Substitutions in a nanobody against a Burkholderiales phage tail protein

The target was a phage tail protein from Burkholderiales, possibly a single domain of it: MAFNLTPTETFKETVTVNVKQANGGWKQDSYIGEFKRASEEERKALAALSDVDLVRDRLVGWSMKDDNKNDVPFTPENLDALCSFTAAVRETAVTFWQANLGAKQKN

The starting nanobody, numbered sequentially along the chain rather than by an antibody scheme: QVQLVESGGGLVQPGRSLRLSCAASGYGLNKYSRAWYRQAPGKQRELVASIGVNGVPFYADSVKGRFTISRDNGKNTVYLQMNSLKPEDTAVYYCNVGNGFYWGQGTQVTVSS

Backbone model:
Amino acid sequence: MAFNLTPTETFKETVTVNVKQANGGWKQDSYIGEFKRASEEERKALAALSDVDLVRDRLVGWSMKDDNKNDVPFTPENLDALCSFTAAVRETAVTFWQANLGAKQKN
Amino acid sequence: QVQLVESGGGLVQPGRSLRLSCAASGYGLNKYSRAWYRQAPGKQRELVASIGVNGVPFYADSVKGRFTISRDNGKNTVYLQMNSLKPEDTAVYYCNVGNGFYWGQGTQVTVSS
Repeated sequence: MAFNLTPTETFKETVTVNVKQANGGWKQDSYIGEFKRASEEERKALAALSDVDLVRDRLVGWSMKDDNKNDVPFTPENLDALCSFTAAVRETAVTFWQANLGAKQKN
Repeated sequence: QVQLVESGGGLVQPGRSLRLSCAASGYGLNKYSRAWYRQAPGKQRELVASIGVNGVPFYADSVKGRFTISRDNGKNTVYLQMNSLKPEDTAVYYCNVGNGFYWGQGTQVTVSS
């Protein structure tokens, strides 16, 4: 019945990363990222960014715990660590685009 | 340490213009987006404009067409050109770096006849 033309400025989505282990197995790590929504006006310019530049621009917070169940706060230093982890930054960028495409279709 | 200093606020009549500046000190800040937020008394802080690493701007609907954000990475400075000011634009304007990592202390903009 209804169509909201004014979606939220941010959205949350789970980022899941499959991490190859030294023993040859796989471990699935995840966190909940909060992202700035991209408008149709922004889409082309954002698509030209590297994954790292996109993530630094769009990721505005997270809910993340380490293997000891301690909170990993959203700080410049921890964002740098995420961005140095190739699989994590790529999956974060992919997750952003997949979630944002639905918001752009509704705009 | 990162320090942000806003300037350019003031009292102006409706229809007039102001230009805000935010000078940042610190290393490695070009990798971050820059933004202006504002907060009127009794209201939540709201995004006014942001500008990404590659210079792509975003504007709140309420200011689109009237305000222009820009950045000068060489001077570590972000600007907000505010044209056609309205009483509703009255607020404290805050500079932000890194999507909330670093904030200035704010500069008052008052638009009153």

All structures and outcomes here were computed, and none was measured in an experiment.

The first candidate was G98S+N99S: a worse predicted binder than the parent sequence, meaning the best design so far, here the starting nanobody. In CDR3, Gly98 had made no stable contact, while Asn99 had hydrogen-bonded to the target's Lys36 and the backbone of its Arg56 and Asp57, and rested against its Val60. A shorter serine may not have spanned those partners, but the candidate could not be placed reliably on the target. It was dropped.

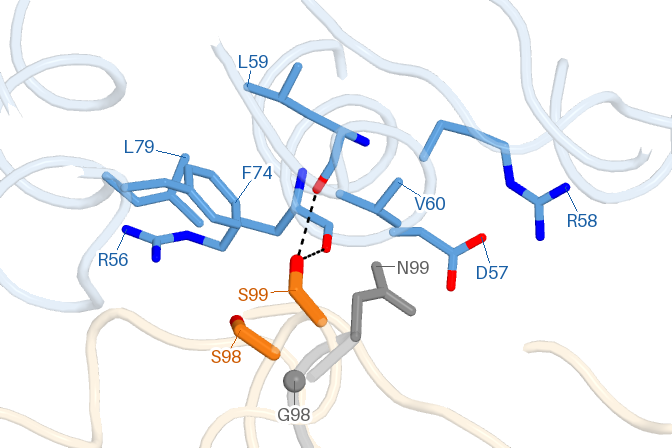
G98S+N99S near the target's Arg56, Asp57 and Val60, with old side chains gray, new ones orange and target residues blue. In every panel, a dashed line is a polar contact in that particular model; the text counts only contacts that most of the models share.

Introduced into the parent sequence, S33Y+F101I produced a large loss in predicted binding. Ser33 in CDR1 had only grazed the target's Lys36 and Asp57. Phe101 in CDR3 had lain against the target's Phe74, Thr75, Pro76 and Leu79, a mostly nonpolar patch where a loop meets a helix. Isoleucine lacks a flat ring to cover that patch, and tyrosine adds considerable bulk at 33. With no dependable model of the complex, either could have been responsible.

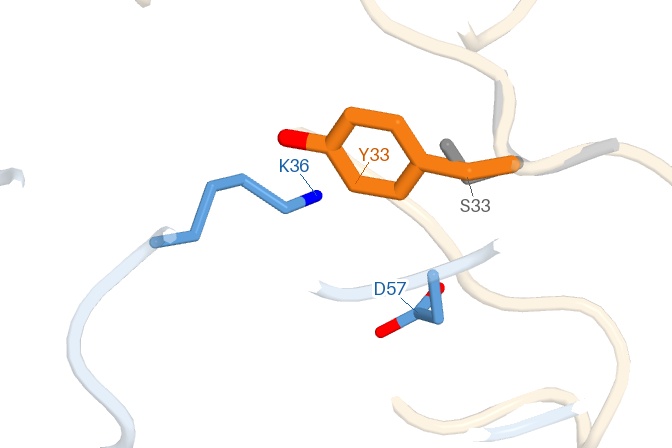
S33Y beside the target's Lys36 and Asp57, with the candidate overlaid on the parent's pose.

The predicted consequence of Y32E+F101W was greatly weakened binding. Tyr32 in CDR1 had lightly touched the target's Arg56 and Pro76. Glutamate might in principle pair with that arginine, and tryptophan kept position 101 aromatic, but both changed the shape presented around the target's Pro76. The position of this candidate on the target remained uncertain.

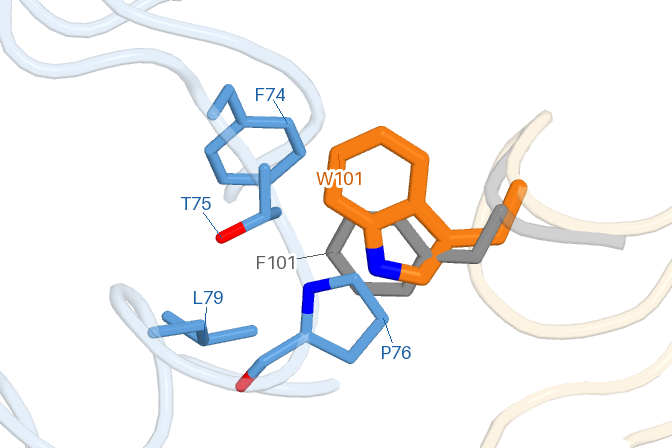
F101W with the target's Phe74, Thr75, Pro76 and Leu79, superimposed on the parent's pose.

Binding was modelled for S33D+N54I, which hurt it badly. Asn54 in CDR2 had hydrogen-bonded to the backbone of the target's Ala45 and leaned on its Leu49. An isoleucine side chain could suit the leucine but cannot form that bond, and aspartate at 33 would bring a negative charge toward the target's Asp57. Both explanations were inferences, since no trustworthy bound structure emerged.

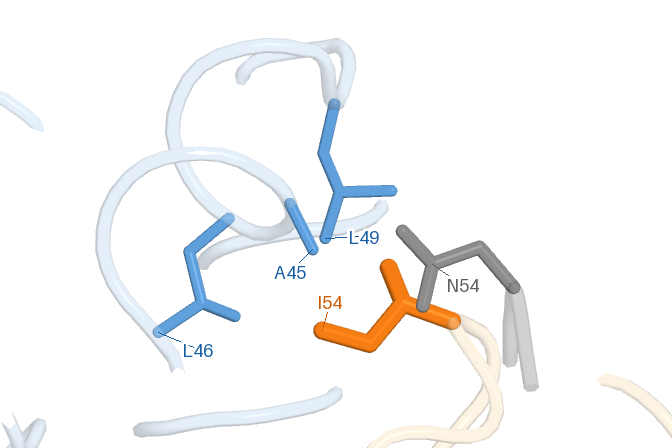
N54I near the target's Ala45, Leu46 and Leu49.

Predicted binding to the target after Y32F+F101W was sharply reduced. The CDR1 substitution only removed a hydroxyl from a residue at the edge of the contact. Tryptophan had now appeared at 101 with both a drastic and a mild partner, which suggested that its larger ring fitted poorly around the target's Pro76. It was never tested alone, however, and the new contacts were unresolved.

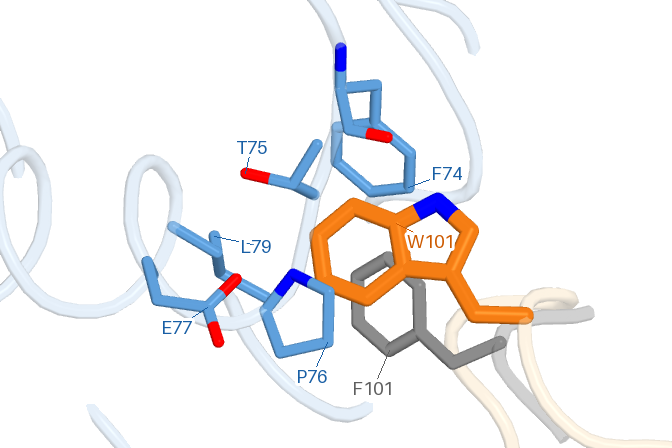
F101W overlaid on the parent's pose, near the target's Phe74, Pro76, Glu77 and Leu79.

Next came V56L+F101S: a much worse predicted binder. Val56 in CDR2 had sat against the target's Ala45, and leucine offered similar chemistry with a longer reach. Serine at 101 was the more severe change, putting a small polar group where a ring had covered the target's Phe74 and Leu79. Lost nonpolar contact was a plausible cause, though the modelling settled on no clear arrangement.

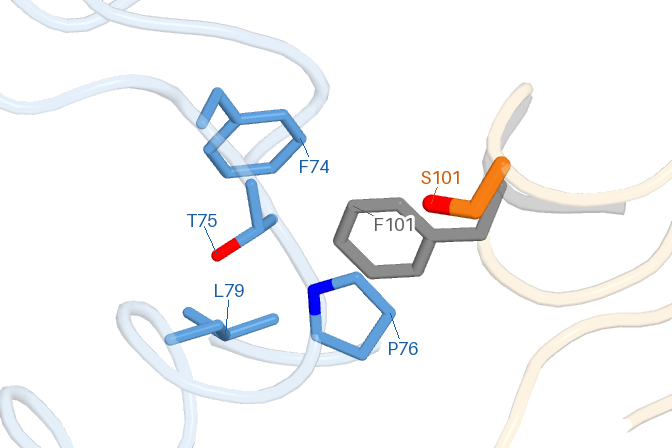
F101S against the target's Phe74, Thr75, Pro76 and Leu79, shown in the parent's pose.

In the same parent sequence, N54S+V56T produced a loss in predicted binding. Serine shortened the binder residue that had reached the target's Ala45 backbone and Leu49, while threonine swapped one of Val56's methyl groups for a hydroxyl. A smaller, more polar CDR2 surface may have matched those nonpolar target side chains less well. No reliable complex was available to check this.

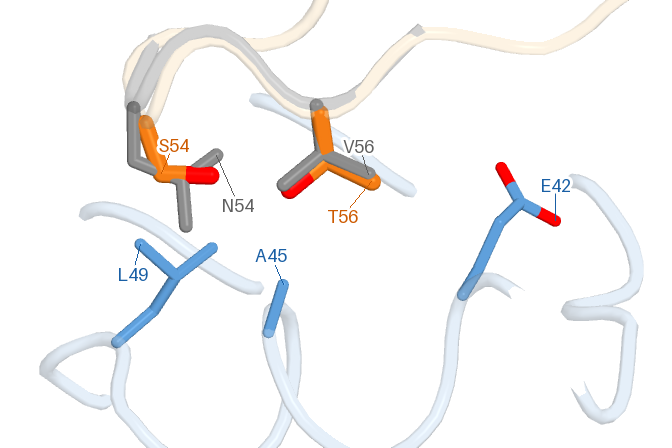
N54S+V56T laid onto the parent's pose, beside the target's Glu42, Ala45 and Leu49.

The consequence of V53E+N54Q was much weaker computed binding. The binder's Val53 in CDR2 had just brushed the target's Asp57, so a glutamate there risked repulsion from an acidic stretch that also included the target's Asp53. Glutamine kept the amide of Asn54 but extended it by a carbon, perhaps too far for the bond to the target's Ala45. Where this candidate would sit was unclear.

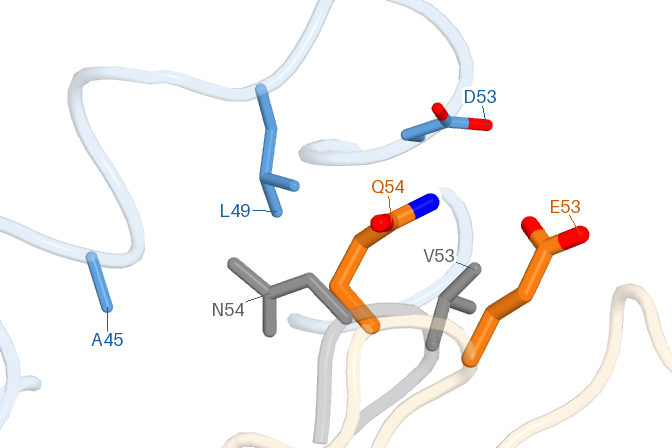
V53E+N54Q with the target's Ala45, Leu49 and Asp53.

Binding was computed for S33T+F101L, which harmed it considerably. Threonine retained the hydroxyl of Ser33 and added a methyl group, and leucine kept position 101 hydrophobic. That such modest changes left no convincing bound structure hinted that the target's Pro76 patch needed a particular shape, or that space beside its Lys36 and Asp57 was tight.

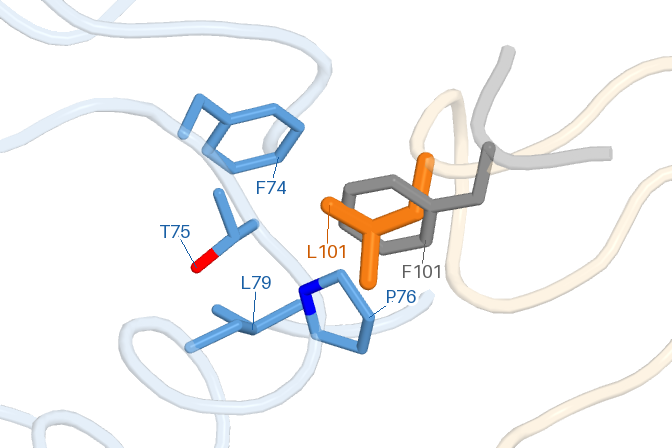
F101L next to the target's Phe74, Thr75, Pro76 and Leu79.

After Y32F+F101I, expected binding to the target fell steeply. Both substitutions had appeared before with other partners, and this pairing also could not be positioned with confidence. Phenylalanine preserved the ring at 32, whereas branched isoleucine removed the one lying on the target's Pro76. Position 101 was thus the likelier cause, though a role for the Tyr32 hydroxyl could not be excluded.

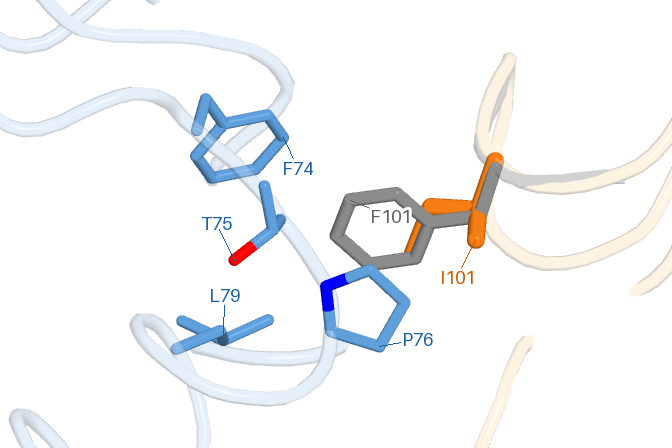
F101I superimposed on the parent's pose, with the target's Phe74, Thr75, Pro76 and Leu79.

The following candidate was K31R+G98K: a far poorer binder in the prediction. Lys31 in CDR1 had formed a salt bridge with the target's Asp80 while lying against its like-charged Arg56. Arginine conserved that charge, but lysine at 98 put a long, positive side chain where there had been none, possibly close to the target's Lys36. Crowding or repulsion could have followed, although no dependable structure showed either.

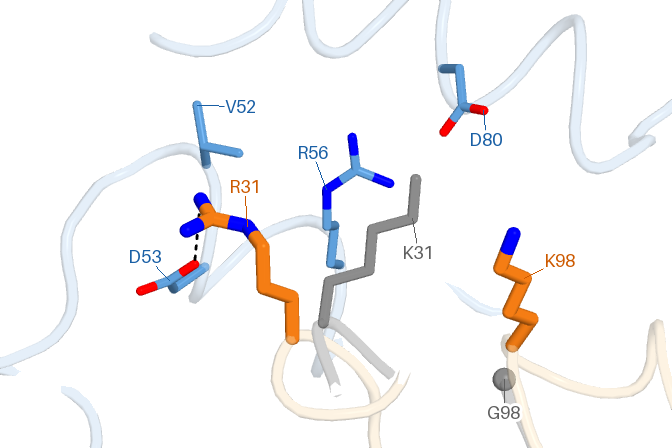
K31R+G98K with the target's Val52, Asp53, Arg56 and Asp80.

Placed in the parent sequence, S33D+F101L caused a large drop in modelled binding. It combined a carboxylate near the target's Asp57 with the loss of the aromatic ring on the target's Pro76 patch. Each had already featured in a much weaker candidate, and with the bound arrangement again undetermined, their effects could not be separated.

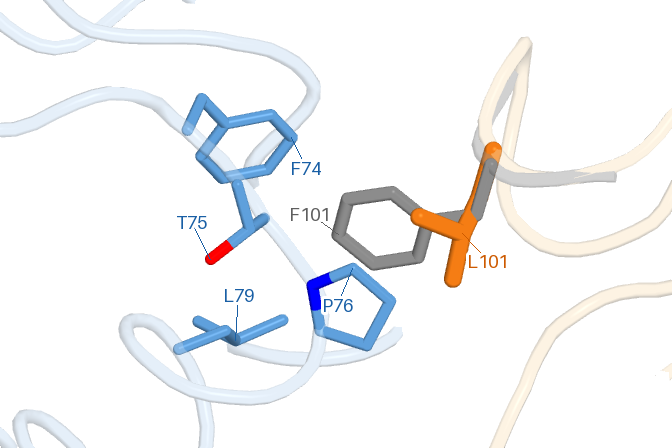
F101L in the parent's pose, alongside the target's Phe74, Thr75, Pro76 and Leu79.

The modelled consequence of V56R+F101Q was severely weakened binding. Two hydrophobic binder residues became polar, one facing the target's Ala45 and the other its Phe74 and Leu79. Arginine might have reached the target's nearby Glu42, but nothing supported such a pairing, as the candidate found no well-defined position. Giving up nonpolar contact at both sites probably cost too much.

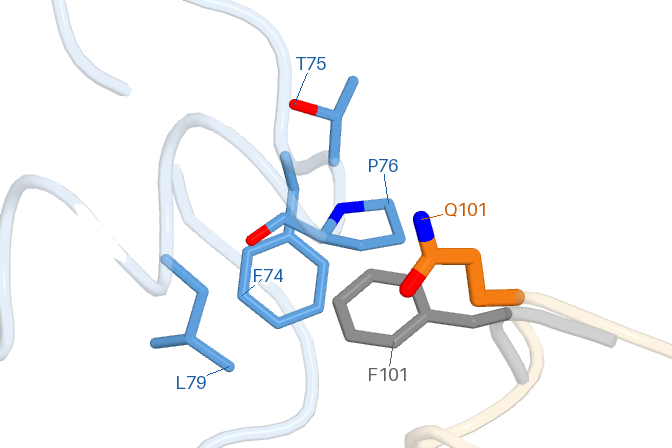
F101Q overlaid on the parent's pose near the target's Phe74, Thr75, Pro76 and Leu79.

Binding was predicted for N54D+F58I, which hurt it greatly. Unlike asparagine, a charged aspartate cannot donate a hydrogen bond to a backbone carbonyl, which may have mattered at the target's Ala45. Isoleucine replaced Phe58, the CDR2 ring that had rested on the target's Glu42. No credible complex distinguished the two effects, and the starting nanobody remained the parent sequence.

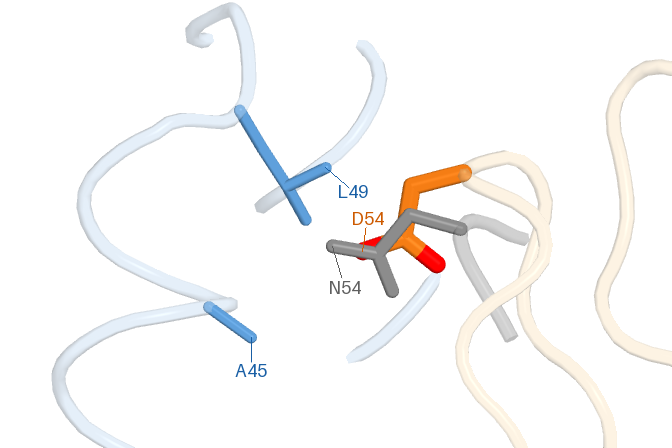
N54D beside the target's Ala45 and Leu49.

Predicted binding to the target after G52L+F58L was greatly improved. Gly52 in CDR2 had scarcely met the target's Asp57, whereas Leu52 packed against the target's Ala45 and Leu46, apparently filling vacant space on a nonpolar helix face. Leu58 kept the contact with the target's Glu42. Elsewhere, the binder's Asn99 gained packing against the target's Lys36, and its Asn54 lost the bond to the target's Ala45 backbone, so that bond was dispensable here. The new hydrophobic contact seemed the likeliest source of the gain, though it was not isolated. Both substitutions were carried forward as the new parent sequence.

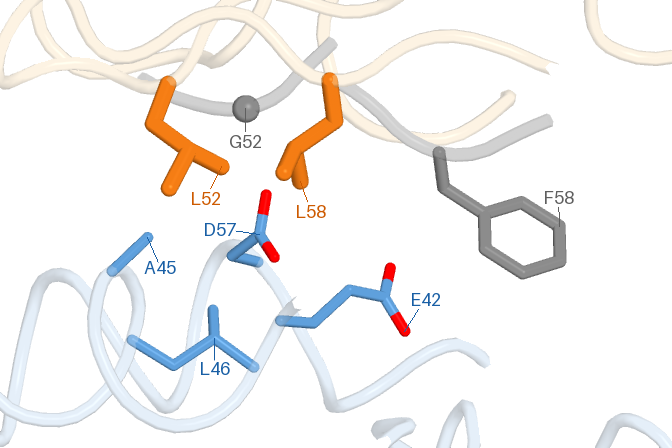
G52L+F58L with the target's Glu42, Ala45, Leu46 and Asp57.

Then came L58F+G98S: a better predicted binder than that new parent. The restored Phe58 spread across the target's Glu41, Glu42 and Ala45, where leucine had reached only Glu42. Ser98 hydrogen-bonded to the target's Asp57 and, through its backbone, to the target's Lys36. It appeared to take over from the binder's Asn99, which lost its contacts with Lys36 and its bond to the Asp57 backbone. Either substitution could have supplied the gain, and both were kept in the parent sequence. G98S had earlier accompanied a loss, so N99S or the absence of Leu52 may have explained that result.

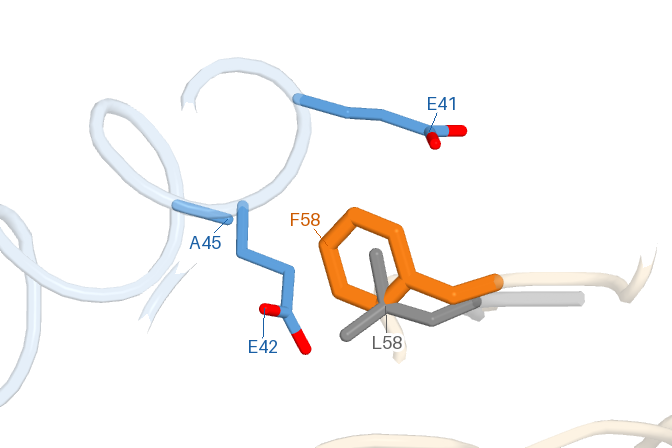
L58F against the target's Glu41, Glu42 and Ala45.

Introduced into this parent sequence, Y32T+F101Y produced a large loss in computed binding. Thr32 no longer touched the target consistently. Tyr101 stayed on the target's Thr75 and Pro76 but lost Phe74 and Leu79, and the binder's Lys31 lost both its salt bridge to the target's Asp80 and its contact with Arg56. The added hydroxyl may have been unwelcome in the nonpolar patch, or the Tyr32 ring may have been holding CDR1 in place. Neither substitution was retained.

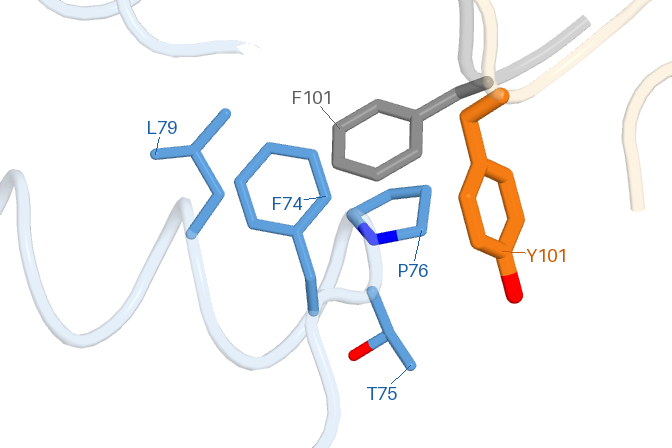
F101Y near the target's Phe74, Thr75, Pro76 and Leu79.

The predicted consequence of K31R+S98R was weakened binding. Arg31 reproduced the lysine's contacts, including the salt bridge to the target's Asp80. Arg98 gained a salt bridge to the target's Glu42, but it gave up the serine's hydrogen bonds and lay close to the target's positively charged Lys36 and Arg58. The binder's Asn99 also lost its bond to the target's Arg56 backbone. This pointed to position 98, in keeping with the earlier lysine there, although K31R was present both times. The parent sequence stood.

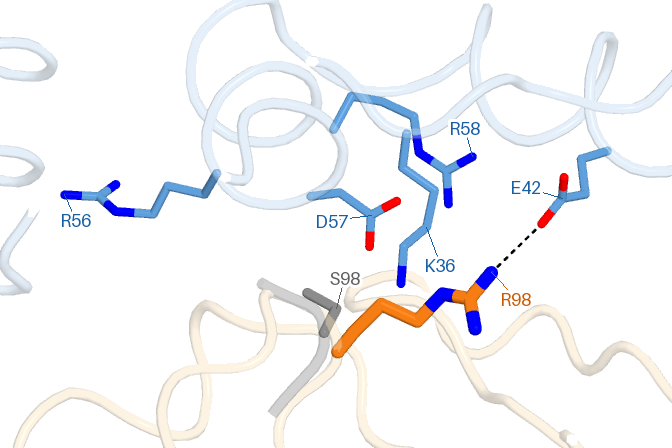
S98R among the target's Lys36, Glu42, Arg56, Asp57 and Arg58.

The best design overall differed from the start by G52L+G98S and was predicted to bind far better, with moderate confidence in its modelled interface. Its sequence was: QVQLVESGGGLVQPGRSLRLSCAASGYGLNKYSRAWYRQAPGKQRELVASILVNGVPFYADSVKGRFTISRDNGKNTVYLQMNSLKPEDTAVYYCNVSNGFYWGQGTQVTVSS

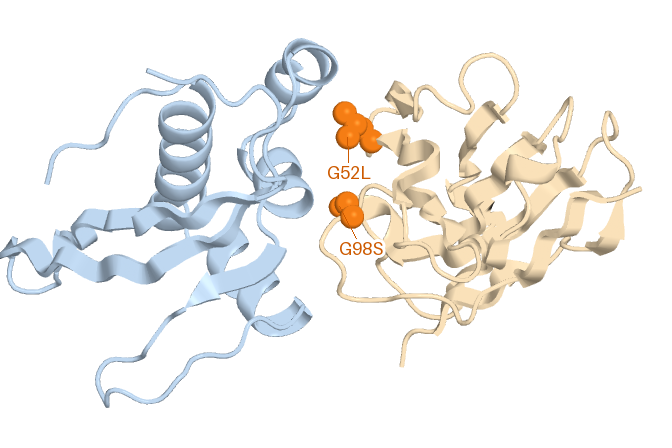
The whole final complex, with the target pale blue, the binder pale orange and side chains that differ from the start as orange spheres.

The predictions favored nonpolar contact on two parts of this target. On the helix bearing the target's Ala45, they favored leucine at binder position 52 to cover Ala45 and Leu46, with Val56 alongside, Asn54 on the target's Leu49, and a ring at 58 spanning its Glu41, Glu42 and Ala45. On the target's Phe74, Thr75, Pro76 and Leu79, they favored phenylalanine at 101, with the binder's Tyr102 also on Pro76. Every candidate that replaced Phe101, whether with an aliphatic, polar or other aromatic residue, fared far worse, though each carried a second substitution.

Between these parts, the predictions favored small hydrogen-bonding side chains. In the best design, the binder's Ser33 and Ser98 both bonded to the target's Asp57, while its Asn99 held the target's Arg56 backbone and touched Val60. Nearby, the binder's Val53 rested on the target's Asp53. Salt bridges joined the binder's Lys31 to the target's Asp80 and framework Lys64 to the target's Glu41. With the caution that substitutions were only tested in pairs, the predictions argued against long basic residues at binder position 98, acidic ones at 33, 53 or 54, and replacing Tyr32 or Phe101.